Designing an antibody Fv against LAMTOR5

The target is late endosomal/lysosomal adaptor and MAPK and MTOR activator 5 (LAMTOR5).

Target sequence: MDAAGISKTLDAMMTSPHVIGALIIDSASGLCLGARGKATEADATYLTIAARSALKKDSIGAVLHKDSKVLLRKGNNGIIVAIYKDKSAPDDTGSSAATSFGSI

Starting Fv, numbered sequentially along each chain: VH: QVQLVQSGAEVKKPGASVKVSCKAFGYTFTGSFIHWVRQAPGQGLEWVGWIYPRSGIARYAQKFQGRVTMTRDTSISTAYMELSRLRSDDTAVYYCAREPYTAPNILDSWGQGTMVTVSS VL: DIQMTQSPSSVSASVGDRVTIACQASQYIYNYLNWYQQRPGKAPQLLIYKASNLQSGVPSRFSGSGSGTDFTLTINSLQPEDFATYYCQQGRGGLDTFGGGTKLEIK

Here is the predicted structure of the unmutated complex.
Amino acid sequence: MDAAGISKTLDAMMTSPHVIGALIIDSASGLCLGARGKATEADATYLTIAARSALKKDSIGAVLHKDSKVLLRKGNNGIIVAIYKDKSAPDDTGSSAATSFGSI
Amino acid sequence: QVQLVQSGAEVKKPGASVKVSCKAFGYTFTGSFIHWVRQAPGQGLEWVGWIYPRSGIARYAQKFQGRVTMTRDTSISTAYMELSRLRSDDTAVYYCAREPYTAPNILDSWGQGTMVTVSS
Amino acid sequence: DIQMTQSPSSVSASVGDRVTIACQASQYIYNYLNWYQQRPGKAPQLLIYKASNLQSGVPSRFSGSGSGTDFTLTINSLQPEDFATYYCQQGRGGLDTFGGGTKLEIK
Repeated sequence: MDAAGISKTLDAMMTSPHVIGALIIDSASGLCLGARGKATEADATYLTIAARSALKKDSIGAVLHKDSKVLLRKGNNGIIVAIYKDKSAPDDTGSSAATSFGSI
Repeated sequence: QVQLVQSGAEVKKPGASVKVSCKAFGYTFTGSFIHWVRQAPGQGLEWVGWIYPRSGIARYAQKFQGRVTMTRDTSISTAYMELSRLRSDDTAVYYCAREPYTAPNILDSWGQGTMVTVSS
Repeated sequence: DIQMTQSPSSVSASVGDRVTIACQASQYIYNYLNWYQQRPGKAPQLLIYKASNLQSGVPSRFSGSGSGTDFTLTINSLQPEDFATYYCQQGRGGLDTFGGGTKLEIK
């Protein structure tokens, strides 16, 4: 995925209801590939560790980070996607594999 | 050219409410957060909160929770801050400021400020 | 909640002097620290972002440094127009805080 594709994906995520931030991480290196909104590049290291230690391939998990709920998805295309939602946002009922990591 | 233009000065009595507006020019309004920051006479900057115009989601400093409401009207690129149950120590200049969603935490453009005076 | 402590609260200096202003965060904020200049009677203006990057149009006599919890704003060869109050700011976790400000008086 090139830089334009990453930018388009991030911008599309920011259009979703209750989303206040988005982060794309290279799964192999843990490097931030792009960030929007309340997501910061510095979160990439922490979220990579959380995803590697607790997520299975193609699964979704959640981390409570201060006043945000961060939804993590470990994709099969070599990326980790993090979606920052307002703490009051309803859960995605379409996910049967969601994992909660608790507050960090 | 990015510009934030705020509504005019307000004089209010204790117990009243005030609603300040901030109209945005020169950028895509839904591509940024709008912060509100106040400054009492002779004092420093105090963060009040932000709103994300695309969704209407807002977050407030704990001190203002329950007294402040931030809203927006995307059709006219305008953000609003309403502060209720005013007291004399709410007397301040209220600024709006832009945080682009591509530049986290960075307040790169500021409105001219709106003086709100609360007096008996 | 992250507290930002600025020092000194005020400083007097002469034109041509070098001035250093400090800002300390109560928690680790990486390089996500910004500096603003506020001239008397004016709105604040972004001066430096992400600890060390000068905003467009800011003179090169301004510089920022630091990471983690300790940050510094330096003004080399102070000019009369630098008479202002300077604020640091962070917004980690979507909750912003400003330092208490440093008033720079030029004599």

All structures and outcomes here are model predictions, and none has been checked by experiment.

Round 1. Heavy R54L/light Y30R ranks lower than the starting design, which remains the parent sequence. In CDR-H2, leucine rests against target T15 just as arginine does. In CDR-L1, however, the tyrosine ring lying on target A42 gives way to an arginine that only grazes target E41 and A42, and light Q27 loses its hydrogen bond to target K66. The light-chain losses are a plausible cause, although the two changes cannot be separated.

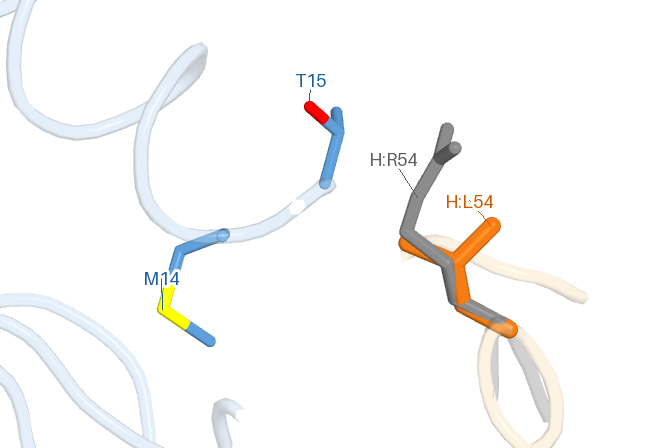
Heavy R54L beside target M14 and T15, with the old side chain in gray, the new one in orange and target residues in blue. These views use one predicted model apiece and draw its polar contacts as dashes; the text counts only contacts that most of the models share.

Round 2. Heavy Y52K/light G93A/light L95H scores far below the parent sequence. Heavy Y52 in CDR-H2 sits against target M14, while the two CDR-L3 residues merely brush target K66 and D67, respectively. The variant cannot be placed reliably on the target, so its contacts are unknown. Methionine pairs well with aromatic rings, and a charged lysine may be a poor substitute.

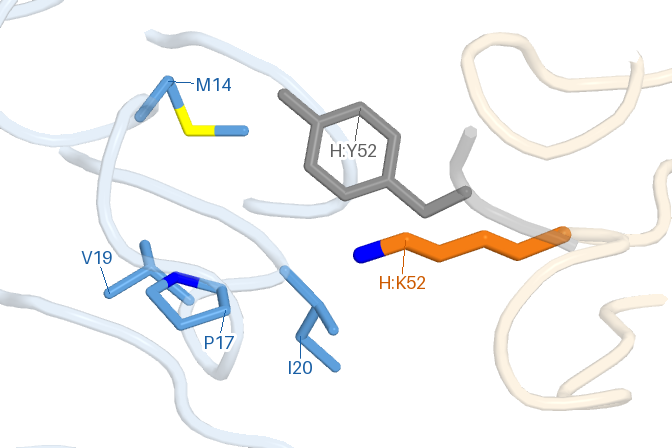
Heavy Y52K with target M14, P17, V19 and I20.

Round 3. Heavy R54K/Y101V is a much poorer predicted binder, with no dependable bound structure. In the parent sequence, heavy Y101 in CDR-H3 lies against target D11, M14 and R36, hydrogen-bonds to D11, and forms a backbone-to-backbone hydrogen bond with target G37. Valine is short and branched near the backbone, so it may both lose reach and disturb the loop. The lysine keeps the positive charge of the residue contacting target T15, but may still contribute.

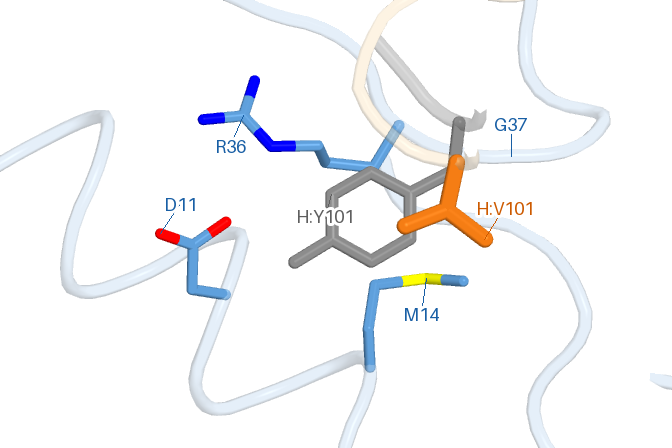
Heavy Y101V with target D11, M14, R36 and G37.

Round 4. Heavy F33N/R54K ranks far lower than the parent sequence. Heavy F33 in CDR-H1 covers target I20, G37 and K38, where a ring can meet hydrocarbon side chains and exposed backbone. A small polar asparagine probably fits this surface badly. The variant's placement is uncertain, however, and heavy R54K is shared with round 3, so neither change can be singled out.

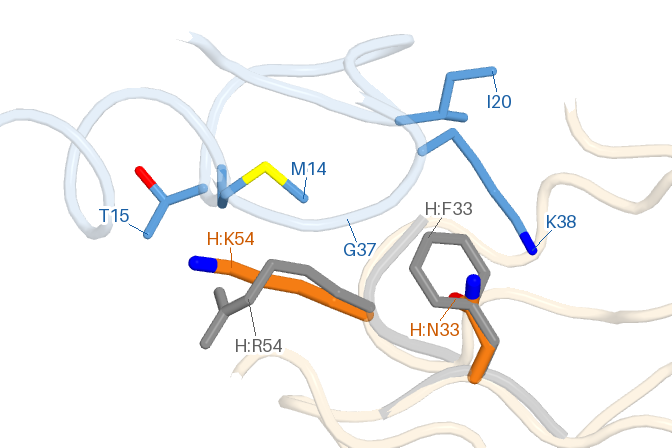
Heavy F33N/R54K laid onto the parent sequence's pose, with target M14, T15, I20, G37 and K38.

Round 5. Heavy W50E/R59H/N105M is expected to be a weaker binder. Beforehand, heavy W50 in CDR-H2 rests on target I20 and K38, while heavy R59 forms a salt bridge with target D86 and a hydrogen bond to the backbone of target D67. The variant docks differently: heavy E50 pairs with target R52, and heavy H59 leans on that arginine and hydrogen-bonds to target K74. Heavy 105 in CDR-H3 trades a faint contact with target T40 for one with target R52. The new pairings apparently fail to make up for the original arrangement.

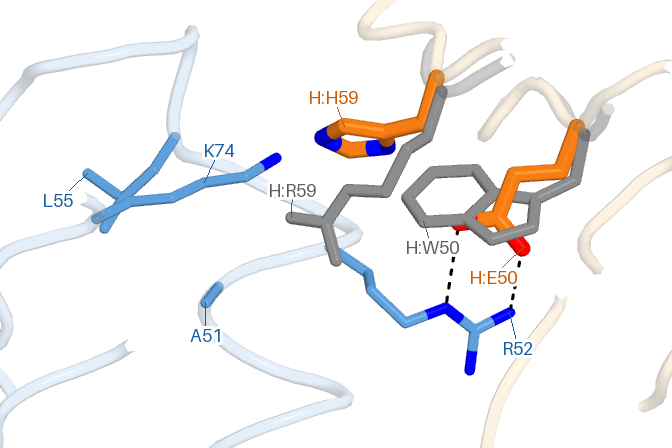
Heavy W50E/R59H with target A51, R52, L55 and K74, the old binder laid onto the variant's pose.

Round 6. Heavy W50Q/Y52V scores far below the parent sequence. Both CDR-H2 rings go at once, one from target I20 and K38 and the other from target M14, and no trustworthy complex emerges. Polar glutamine and small valine presumably cannot supply the same broad nonpolar surface, though each change's share is unknown.

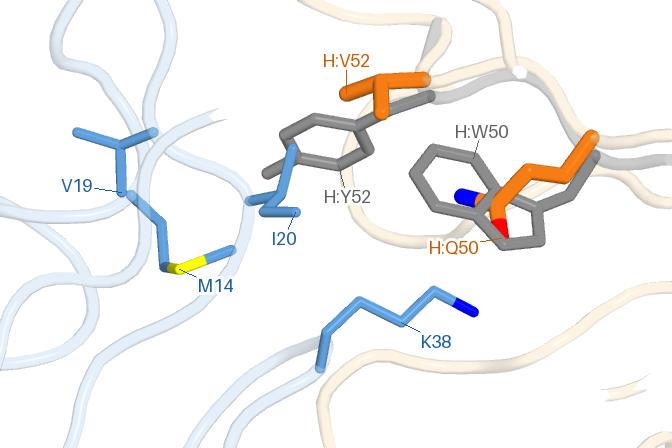
Heavy W50Q/Y52V laid onto the parent sequence's pose, with target M14, V19, I20 and K38.

Round 7. Heavy E99Y/light L95T is expected to be a much weaker binder. Heavy E99 in CDR-H3 forms a salt bridge with target K38, whereas light L95 hardly reaches target D67. The new contacts cannot be read with confidence. Since that lysine is flanked by heavy F33 and W50, replacing its counter-charge with another bulky ring is the likelier problem.

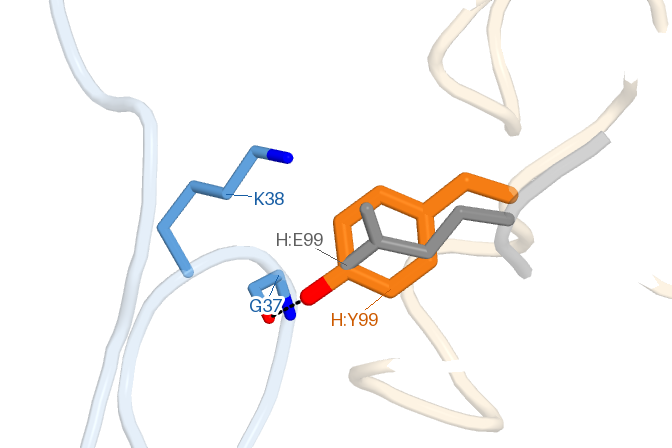
Heavy E99Y with target G37 and K38.

Round 8. Heavy F33M/Y52G ranks far lower, and its position on the target is unresolved. Methionine keeps heavy 33 nonpolar but lacks the flat face that meets target I20, G37 and K38. Glycine removes the side chain that meets target M14 and may loosen CDR-H2. Together with rounds 2, 4 and 6, this suggests that the aromatic cluster matters, although none of its members is changed alone.

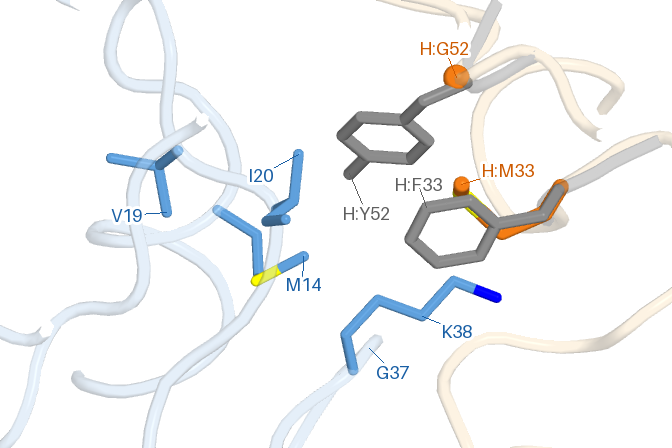
Heavy F33M/Y52G laid onto the parent sequence's pose, with target M14, V19, I20, G37 and K38.

Round 9. Heavy P104N is a better predicted binder and becomes the parent sequence. This CDR-H3 proline only skims target G37, A39 and T40, whereas asparagine hydrogen-bonds to the backbone of target G37 and A39. An exposed loop offers free peptide groups, and an amide able to pair with them probably explains the gain. The bond from light Q27 to target K66 disappears again, so it seems dispensable.

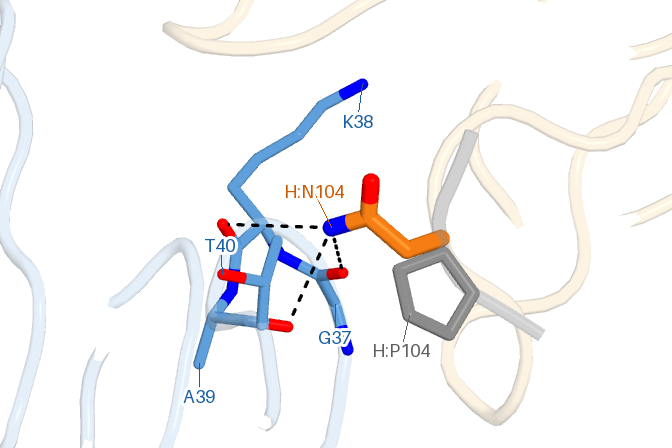
Heavy P104N with target G37, K38, A39 and T40.

Round 10. Light K50N scores far below the new parent sequence. The CDR-L2 lysine forms a salt bridge with target E41, in a helix, and the shorter, neutral asparagine cannot do the same. No reliable bound arrangement is found. Here the loss belongs to a single change, and the missing charge pair is the natural inference.

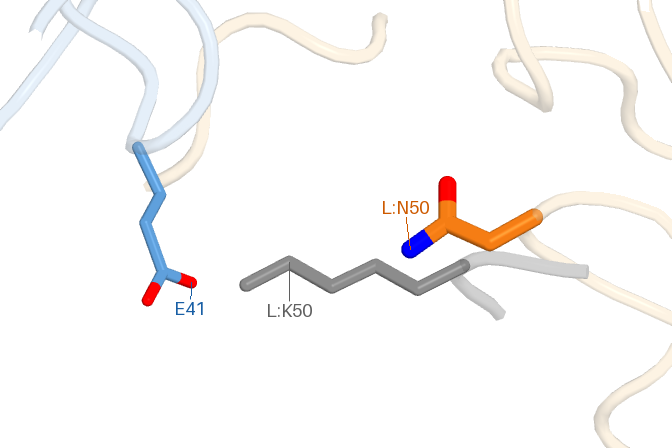
Light K50N with target E41.

Round 11. Heavy Y101N/light G94F ranks higher, and both changes are carried forward. In CDR-L3, a glycine that scarcely meets target K38 becomes a phenylalanine lying across target I20, K38, D67 and S68. Light Y32 gains packing and a backbone hydrogen bond at target A42, and light R92 gains a salt bridge with target D43. Heavy N101 keeps only the backbone bond to target G37, and heavy N104 loses its bond to target A39. The light-chain gains plausibly outweigh the heavy-chain losses, so the result does not show that asparagine itself helps.

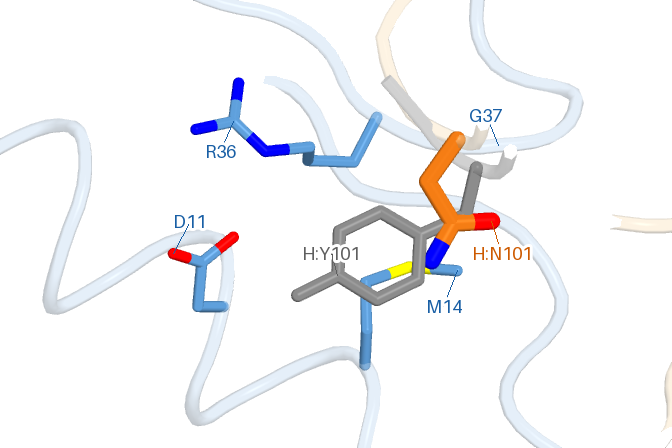
Heavy Y101N with target D11, M14, R36 and G37.

Round 12. Heavy F33Y/heavy T102D/light Y32H is a far poorer predicted binder than the parent sequence and has no well-defined placement. Tyrosine adds a hydroxyl where heavy F33 meets target I20, G37 and K38, and aspartate adds charge where heavy T102 meets target R36. Histidine shortens light Y32, which contacts target T40 and A42 and hydrogen-bonds to the backbone of target E41 and A42. Any of these could be responsible, despite the apparent appeal of an acid near an arginine.

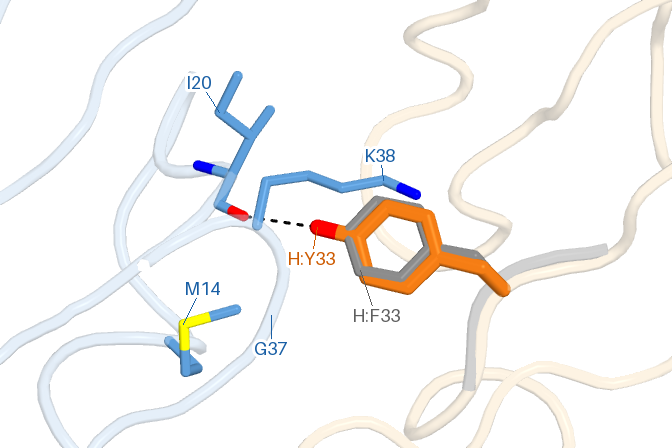
Heavy F33Y with target M14, I20, G37 and K38.

Round 13. Heavy G31R/R54N/N101W is expected to be a stronger binder and becomes the parent sequence. Heavy 31 in CDR-H1, previously without a stable contact, now forms a salt bridge with target D11. Tryptophan keeps the backbone bond to target G37 and restores packing against target D11, M14 and R36, while heavy F33 also reaches M14. Heavy N54 only brushes target M14 and T15, giving up the arginine's closer contact with T15. The added charge pair and fuller cover of this target helix probably act together, but neither is isolated.

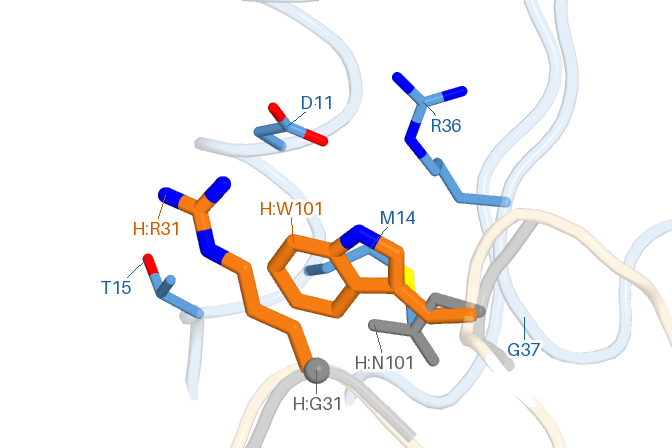
Heavy G31R/N101W with target D11, M14, T15, R36 and G37.

Round 14. Light Y30W ranks about level with the parent sequence and is not kept. Either ring rests on target A42. Alanine offers little surface, so the larger ring may have nothing more to cover.

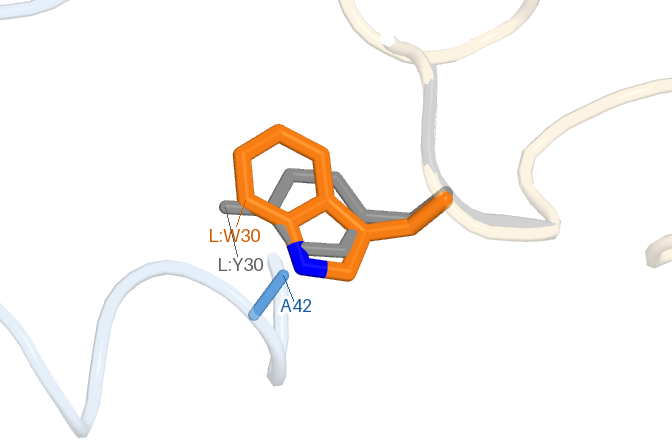
Light Y30W with target A42.

Round 15. Heavy W101E/T102W scores far below the parent sequence. Glutamate retains the bond to target G37 and gains a salt bridge with target R36, but it leaves target M14 and brings negative charge close to target D11. Heavy W102 makes only glancing contact with target R36, where threonine fits closely. Heavy N54 gains a hydrogen bond to the backbone of target M14 as heavy Y52 loses one. Heavy F33 also loses M14, and heavy N104 loses its bond to target G37. Repulsion and lost contacts likely outweigh the new salt bridge.

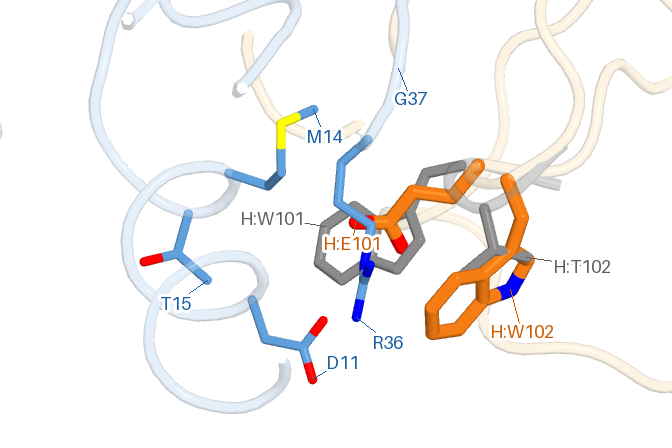
Heavy W101E/T102W with target D11, M14, T15, R36 and G37.

Round 16. Heavy F33I/W101P/N104T is expected to be a much weaker binder. Isoleucine retains only target K38 among the phenylalanine's partners, and proline retains only the backbone bond to target G37. Heavy W50 parts from target I20, and light R92 loses its links to target T40 and D43. Threonine preserves the asparagine's contacts and adds a bond to the backbone of target A39, while heavy N54 adds one at target M14. These hydrogen bonds seem unable to offset the wider losses.

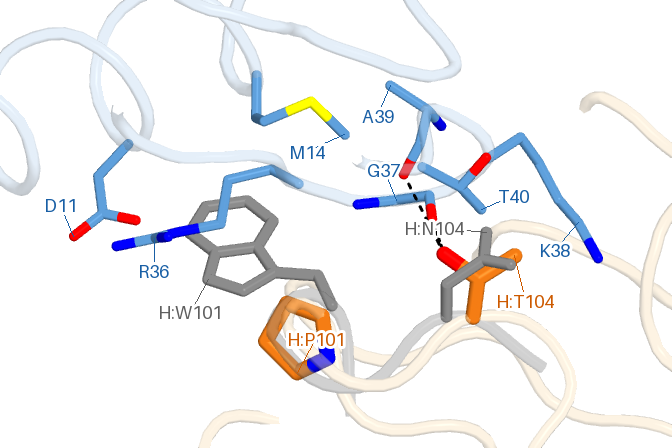
Heavy W101P/N104T with target D11, M14 and R36 through T40.

The best design is the one from round 13, which ranks far higher than the start. It carries heavy G31R/R54N/Y101W/P104N and light G94F.

Final Fv: VH: QVQLVQSGAEVKKPGASVKVSCKAFGYTFTRSFIHWVRQAPGQGLEWVGWIYPNSGIARYAQKFQGRVTMTRDTSISTAYMELSRLRSDDTAVYYCAREPWTANNILDSWGQGTMVTVSS VL: DIQMTQSPSSVSASVGDRVTIACQASQYIYNYLNWYQQRPGKAPQLLIYKASNLQSGVPSRFSGSGSGTDFTLTINSLQPEDFATYYCQQGRGFLDTFGGGTKLEIK

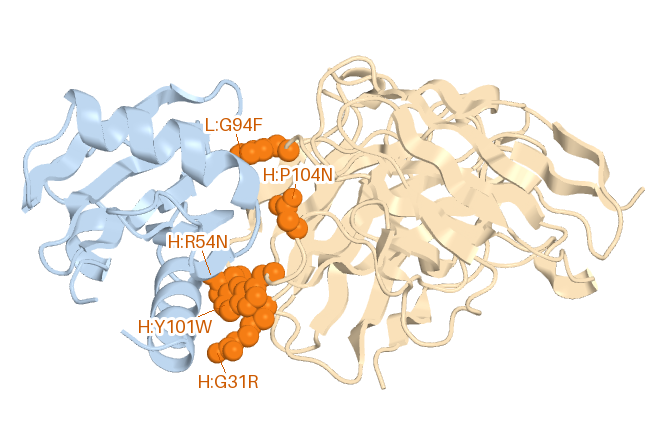
The whole final complex, with the target in pale blue, the binder in pale orange and side chains that differ from the start as orange spheres.

Against this target, the predictions favor aromatic cover over target M14, I20 and K38, supplied by heavy F33, W50, Y52 and W101 and light F94. Heavy I57 adds nonpolar contact at target H18 and I20. Heavy 101 can do without a ring when asparagine arrives with light F94, but the best design has tryptophan there. Near target A42, the favored side chains are tyrosine at light 32 and either tyrosine or tryptophan at light 30.

Around these rings, the predictions favor matched charges: heavy E99 with target K38, heavy R31 with target D11, heavy R59 with target D86, light K50 with target E41, and light R92 with target D43. They also favor a small polar side chain at heavy 104 that can bond to the target backbone at G37. The clearest evidence is for light K50 and heavy N104, since each is tested by a single change.

The changes to avoid, on these predictions, are removing rings from heavy 33, 50 and 52, breaking the existing charge pairs, and placing an acid beside target D11. A new hydrogen bond or salt bridge is unlikely to help if it costs the packing around it.